The starting design was a nanobody that sat against a HIT family hydrolase from Legionella, annotated as diadenosine tetraphosphate (Ap4A) hydrolase-like, and made most of its contacts through CDR2.

The target sequence: MSFIVDPRIVSTCIELGDWSLSRVFLKNNADYPWLILVPRVDNIQDLDQLPQELQHTLMDEISRLSTLVRDYFTPDKINVATLGNIVSQLHVHVVARFTNDRLWPHGIWQDVQPSPSREENTRQTLVEELRIRINSFIVPENQV

The starting nanobody: EVQLVESGGGLVQAGGSLRLSCVASGITISGRRLAWYRQPPGNERDWVATITQVWTMYADSVKGRFTVSRDNAKNTLYLQMNSLEPEDTATYYCWDAKDKIWGQGTLVTVSS

Residues are numbered sequentially along each chain, without an antibody numbering scheme. However believable they look, all the structures and binding effects described here were computed, and none was measured.

In CDR2, Trp55 lay against the target's Ala30, Tyr32, Pro33, Phe73 and Leu126. The binder's Thr52 touched the target's Phe73 and Phe98, Val54 met the helical Tyr72 and Phe73, and Met57 rested on the loop bearing Phe98, Asn100 and Asp101. From CDR1, Arg33 formed a salt bridge with the target's Asp76, hydrogen-bonded to the backbone of Thr74 and leaned on Phe98. In the framework, Trp47 touched the target's Asn100 and Lys63 paired with its Asp31.

Each candidate was made from the best design so far, the incumbent, and compared with it.

## Candidate 1: position 55

Phenylalanine in place of the binder's Trp55 was predicted to be very harmful. Tryptophan had stretched from the target's Ala30, Tyr32 and Pro33 across to Phe73 and Leu126, whereas the mutant could not be placed reliably on the target. The smaller ring may have filled that space poorly with these particular neighbors around it. The starting design remained the incumbent.

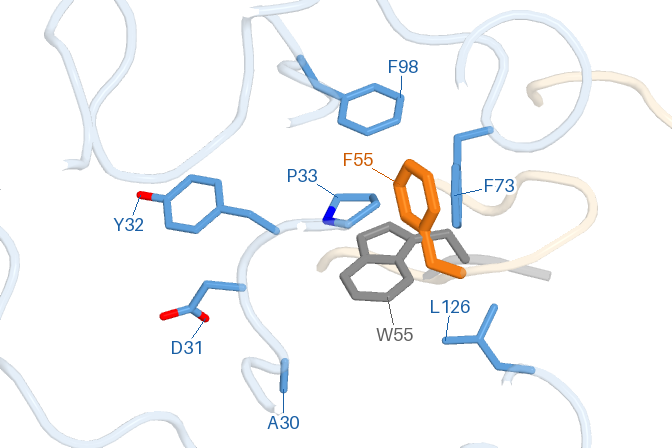
Phenylalanine (new, orange) in place of Trp55 (old, gray), laid onto the earlier pose, near target residues (blue) including Tyr32, Pro33 and Phe73. Each close-up shows one of several predicted models, with close polar atoms joined by dashes; the text follows the consensus of the predictions, so the two can differ.

## Candidate 2: position 53

With aspartate in place of Gln53 in CDR2, the nanobody was a poorer predicted binder and was set aside. Glutamine had only grazed the target's Tyr72 and Arg133. An acid near an arginine might seem attractive, but no dependable pose emerged, and such faint contacts do not explain the loss.

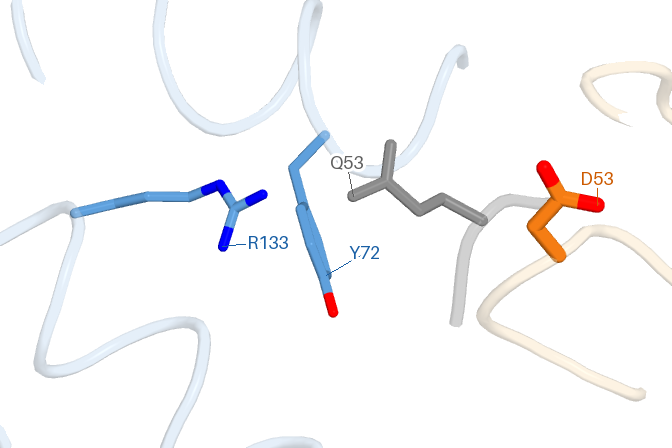
Aspartate in place of Gln53, with the target's Tyr72 and Arg133.

## Candidate 3: position 53

Asparagine in place of Gln53 outperformed the incumbent in silico by a wide margin. One carbon shorter than glutamine, it packed against the target's Tyr72 and hydrogen-bonded to that residue's backbone. Nearby, the binder's Thr52 gained a hydrogen bond to Thr74 and let go of Phe98, while Val54 left Tyr72.

Asparagine is about the size of aspartate, but its neutral amide can donate hydrogen bonds, which plausibly suited the backbone here. This candidate became the incumbent.

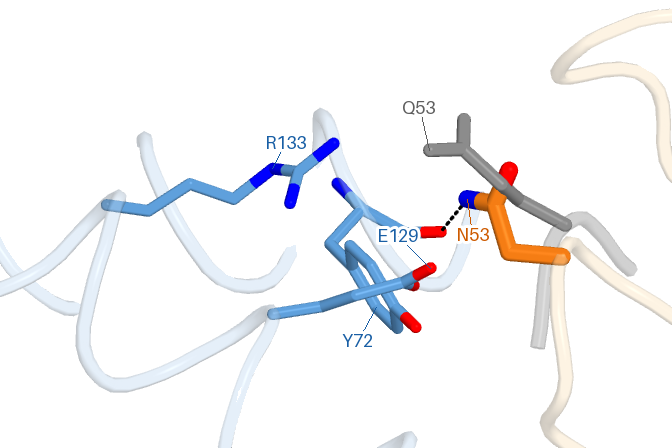
Asparagine in place of Gln53, with the target's Tyr72, Glu129 and Arg133.

## Candidate 4: position 54

Threonine in place of Val54 in CDR2 was predicted to be harmless, though no real help. Valine had been resting on the target's helical Thr125 and Leu126. Threonine, similar in shape but carrying a hydroxyl, kept Thr125 and traded Leu126 for a hydrogen bond to Tyr72. The binder's Thr56 also lost a backbone hydrogen bond to the target's Arg118. Gains and losses appeared to cancel, and valine stayed.

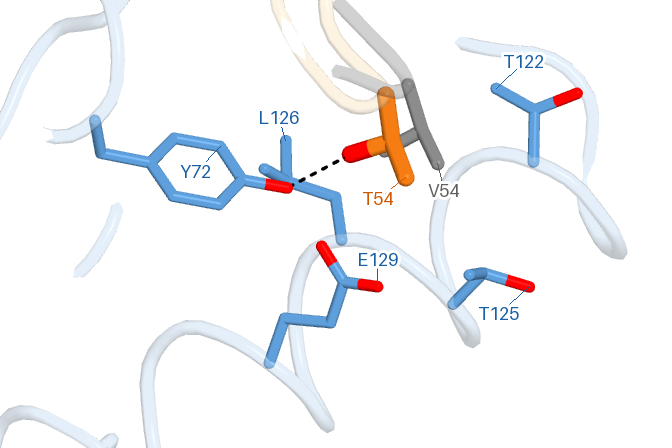
Threonine in place of Val54, with target residues including Tyr72, Thr125 and Leu126.

## Candidate 5: positions 31, 33, 53 and 56

This candidate carried isoleucine in place of Gly31, lysine in place of Arg33, serine in place of Asn53 and isoleucine in place of Thr56. It badly underperformed in silico and was dropped.

No trustworthy pose was found. Gly31 had only brushed the target's Thr74, but the other three had all made polar contacts: Arg33 to Thr74 and Asp76, Asn53 to Tyr72, and Thr56 to Arg118. Disturbing them together may have been too much, though no one mutation can be blamed.

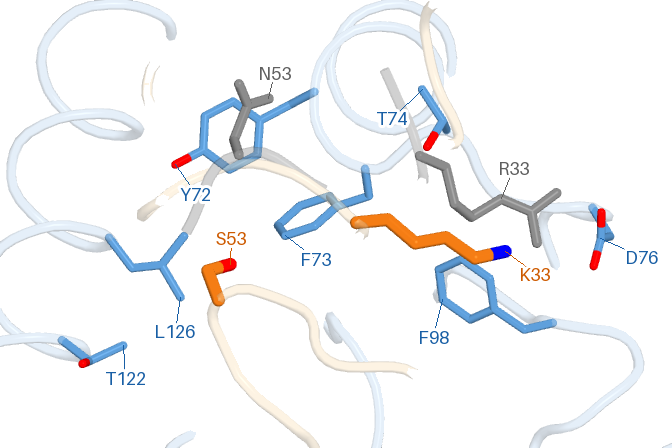
Lysine in place of Arg33 and serine in place of Asn53, with target residues including Tyr72, Thr74 and Asp76.

## Candidate 6: positions 33, 52, 55 and 56

Methionine in place of both Arg33 and Thr52, tyrosine in place of Trp55 and glutamate in place of Thr56 together made a far poorer predicted binder. It had no convincing pose, and the incumbent stood.

Methionine could reproduce neither Arg33's salt bridge to the target's Asp76 nor Thr52's hydrogen bonds to Thr74 and the Phe73 backbone. Trp55's broad footing around the target's Pro33 and Thr56's bonds to Arg118 were also at stake, so several causes were possible.

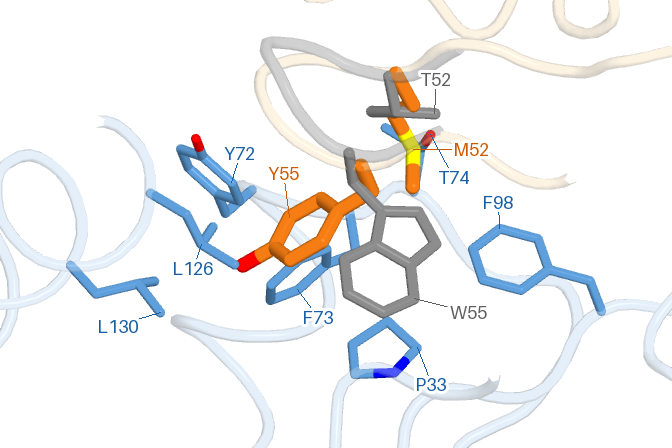
Tyrosine in place of Trp55 and methionine in place of Thr52, laid onto the earlier pose, near the target's Pro33, Phe73 and Thr74.

## Candidate 7: positions 30 and 55

The pairing of lysine in place of Ser30 with phenylalanine in place of Trp55 was predicted to be very harmful. Ser30, in CDR1, had no lasting contact with the target, while Trp55 by now also reached the target's Asp31 and Arg118. As in the first candidate, the pose was uncertain, which made the smaller ring the likelier cause. Neither mutation was kept.

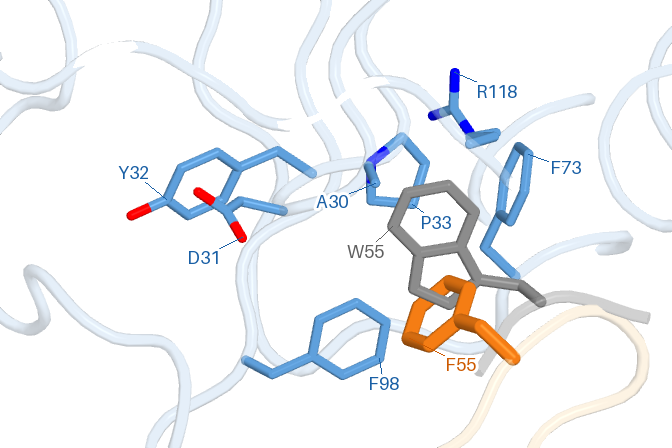
Phenylalanine in place of Trp55, with target residues including Tyr32, Pro33, Phe73 and Arg118.

## Candidate 8: positions 52 and 55

Valine in place of Thr52, combined with phenylalanine in place of Trp55, gave a better predicted binder. Valine gave up threonine's hydrogen bonds and simply packed on the target's Phe73. Phenylalanine kept the target's Asp31, Tyr32, Pro33 and Phe73, released Ala30, Arg118 and Leu126, and picked up Phe98. The binder's Val54 additionally reached Thr122.

Phenylalanine had fared badly in both candidates with threonine at 52, so the two positions appeared to be coupled. A nonpolar neighbor may have let the ring settle against the target's aromatics, although valine was never tried alone. Both mutations entered the incumbent.

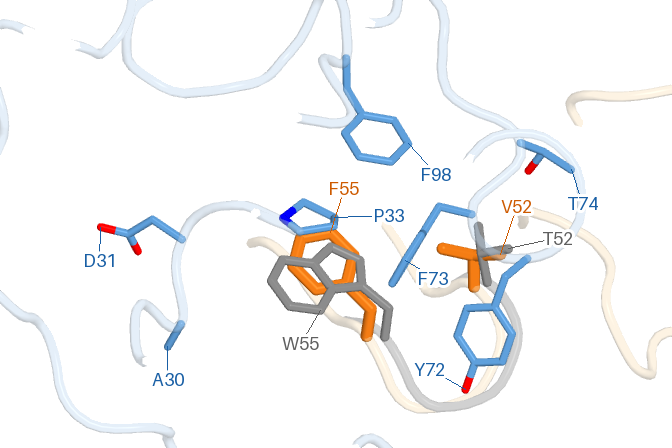
Phenylalanine in place of Trp55 and valine in place of Thr52, with target residues including Pro33, Phe73 and Phe98.

## Candidate 9: positions 53 and 55

With aspartate in place of Asn53 and histidine in place of Phe55, the nanobody heavily underperformed in silico. Its pose shifted. Aspartate abandoned the target's Tyr72 for a salt bridge with Arg118, and histidine exchanged phenylalanine's packing for a hydrogen bond to the backbone of the target's Asp31. The binder's Val54 came away from Thr122, Thr125 and Leu126. The new polar bonds apparently could not repay the lost packing, and the pair was discarded.

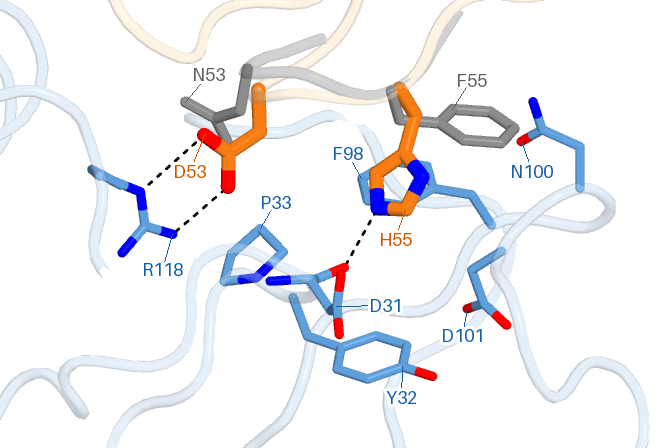
Histidine in place of Phe55 and aspartate in place of Asn53, with the old binder laid onto the new pose, near the target's Asp31 and Arg118.

## Candidate 10: positions 55 and 56

A much poorer predicted binder came from valine in place of Phe55 and serine in place of Thr56. Valine touched only the target's Leu126, leaving the ring's former partners behind. The backbone hydrogen bond from position 56 to the target's Arg118 disappeared, and the binder's Met57 slipped off Asn100 and Asp101. Valine was probably too small for the site, though serine may have shared the blame. The incumbent was unchanged.

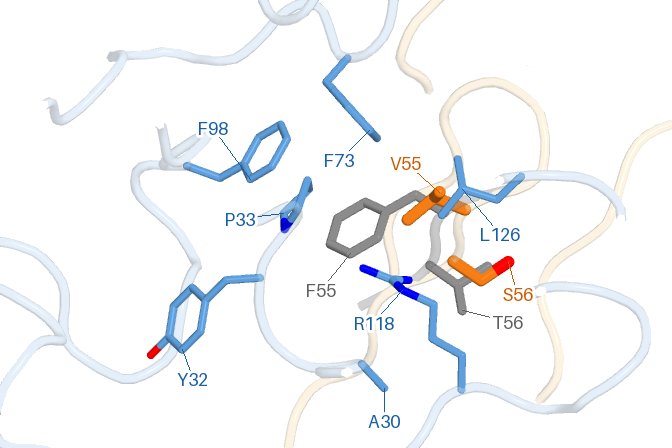
Valine in place of Phe55 and serine in place of Thr56, with target residues including Phe73, Arg118 and Leu126.

## Candidate 11: position 30

On its own, lysine in place of Ser30 was predicted to be harmless, performing about as well as the incumbent. Neither side chain held any steady contact with the target. Serine was retained, and the result supported the idea that candidate 7's trouble lay at position 55.

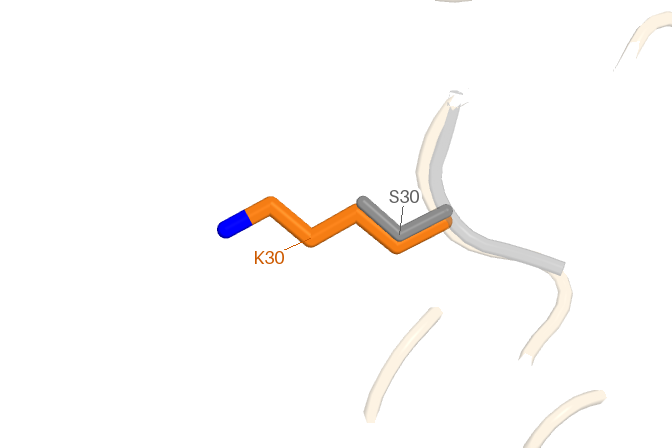
Lysine in place of Ser30, with no target residue close enough to be drawn.

## Candidate 12: position 52

Isoleucine in place of Val52 underperformed in silico. Its extra carbon reached the target's Phe98 while contact with Phe73 was preserved. However, the binder's Phe55 lost the target's Asp31 and Phe98, and Met57 lost Asn100. The larger side chain seemed to gain its contact by crowding its neighbors, so valine stayed.

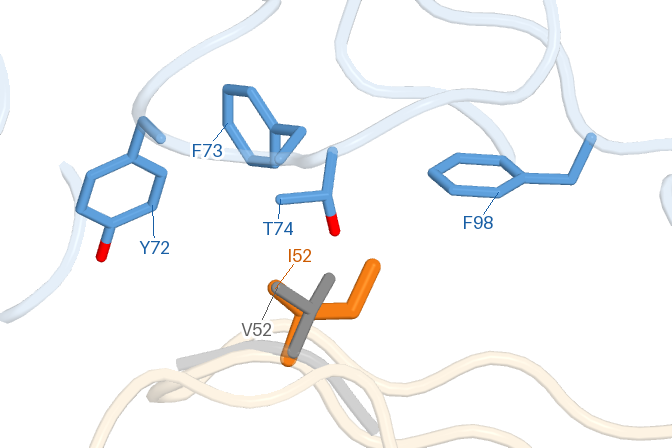
Isoleucine in place of Val52, with the target's Tyr72, Phe73, Thr74 and Phe98.

## Candidate 13: position 33

Glutamine in place of the binder's Arg33 was predicted to be very harmful and was not adopted. It still hydrogen-bonded to the backbone of the target's Thr74 and still lay against Phe98. What vanished was the salt bridge to Asp76, along with the touch of the binder's Met57 on Asn100. Because so much else survived this single mutation, it strongly suggested that the charge pairing mattered.

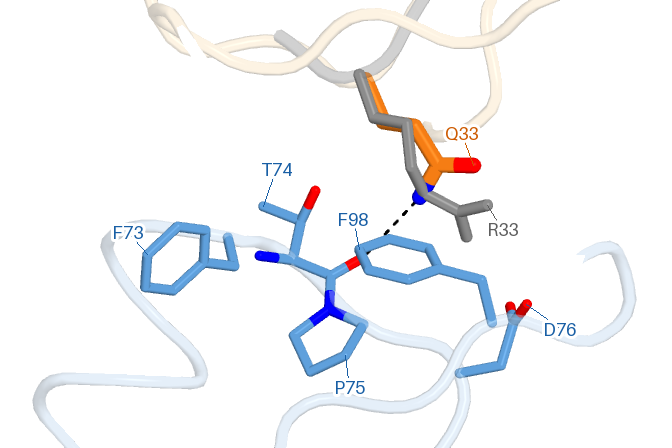
Glutamine in place of Arg33, with target residues including Thr74, Asp76 and Phe98.

## Candidate 14: positions 33 and 52

Lysine in place of Arg33 and glutamine in place of Val52 yielded a far poorer predicted binder, and both were dropped. The complex could not be modelled with confidence. Lysine kept the charge but lacked arginine's flat, branched tip, which may have helped it reach the target's Asp76 and Thr74 at once. Glutamine put a longer, polar group where valine had met Phe73. Either could have been responsible.

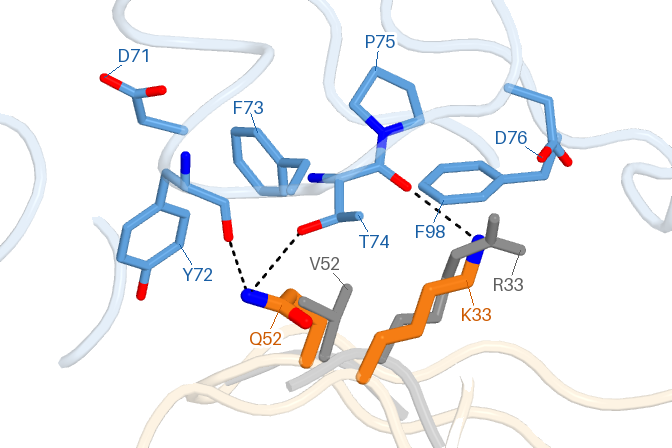
Lysine in place of Arg33 and glutamine in place of Val52, with target residues including Phe73, Thr74 and Asp76.

## Candidate 15: positions 31, 33, 55 and 58

Here the binder had arginine in place of Gly31, asparagine in place of Arg33, glycine in place of Phe55 and tryptophan in place of Tyr58. It severely underperformed in silico, leaving the incumbent in place.

Gly31 and Tyr58 had not been steadily touching the target. The other two mutations removed the charge facing the target's Asp76 and the ring lying on Tyr32, Pro33 and Phe73, a plausible reason why no credible pose remained.

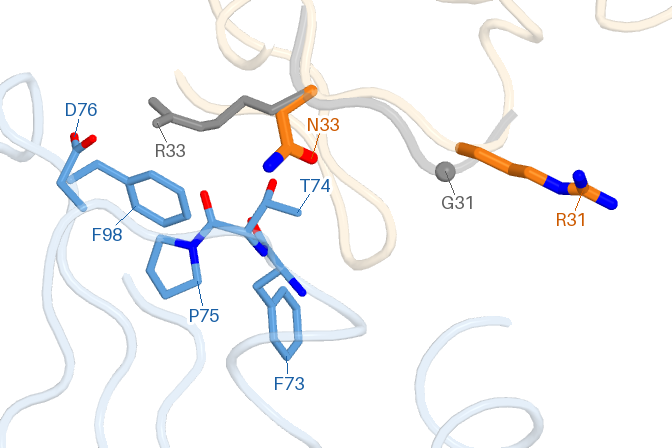
Asparagine in place of Arg33 and arginine in place of Gly31, laid onto the earlier pose, near the target's Thr74, Asp76 and Phe98.

## Candidate 16: positions 30, 53, 97 and 98

Lysine in place of Ser30, arginine in place of Asn53, lysine in place of Ala97 and glutamate in place of Lys98 were jointly predicted to be helpful.

Lys97 brought CDR3 into the interface through a second salt bridge to the target's Asp76. Arg53 preserved asparagine's packing and backbone hydrogen bond at Tyr72, despite sitting near the like charge of the target's Arg133. The binder's Arg33 gained packing on Thr74 and Val52 on Phe98, while Lys30 and Glu98 made no lasting target contact. The new salt bridge was an appealing explanation, but it was never tested separately. All four mutations were carried forward.

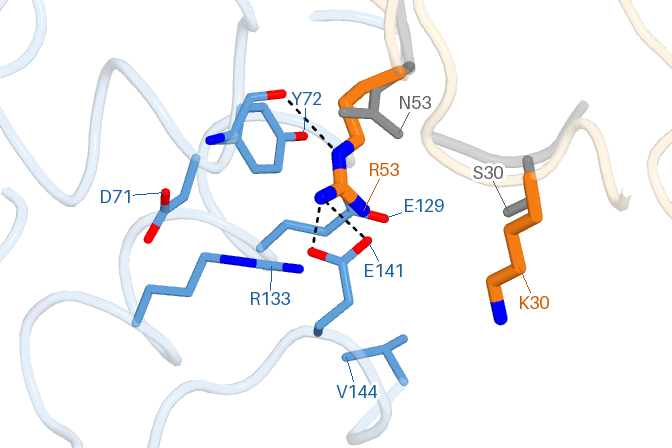
Arginine in place of Asn53 and lysine in place of Ser30, with target residues including Tyr72, Glu129 and Arg133.

## The resulting nanobody

Candidate 16 was the best design overall, a far better predicted binder than the start, with a confidently modelled interface. It differed from the start by Lys30, Val52, Arg53, Phe55, Lys97 and Glu98.

Its sequence: EVQLVESGGGLVQAGGSLRLSCVASGITIKGRRLAWYRQPPGNERDWVATIVRVFTMYADSVKGRFTVSRDNAKNTLYLQMNSLEPEDTATYYCWDKEDKIWGQGTLVTVSS

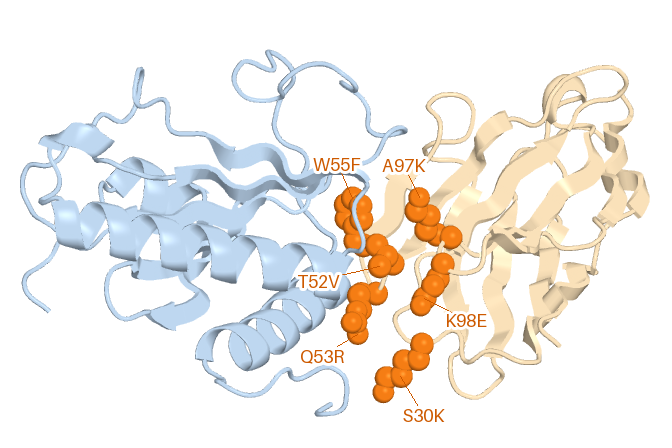
The whole final complex, with the target in pale blue, the binder in pale orange and the side chains that differ from the start as orange spheres.

## What this target wants

The predictions favored positive charge facing the target's Asp76, above all arginine at binder position 33, joined in the best design by lysine at 97. They also favored a large, mostly nonpolar aromatic ring at 55 against the target's Tyr32, Pro33 and Phe73. Phenylalanine did well there only with valine at 52, while tryptophan served alongside threonine.

At 53, the preferred side chains, asparagine and arginine, could pack on the target's Tyr72 and hydrogen-bond to its backbone. Valine or threonine at 54 suited the helix around Thr125. The binder's Met57 and Trp47 covered the target's Asn100 loop, though neither was varied, and position 30 accepted serine or lysine.

The predictions argued against replacing Arg33, putting aspartate at 53, growing 52 beyond valine, or using a small or more polar side chain at 55, although several of those mutations were seen only in combination. A new contact tended not to pay when it came at the cost of the packing around it.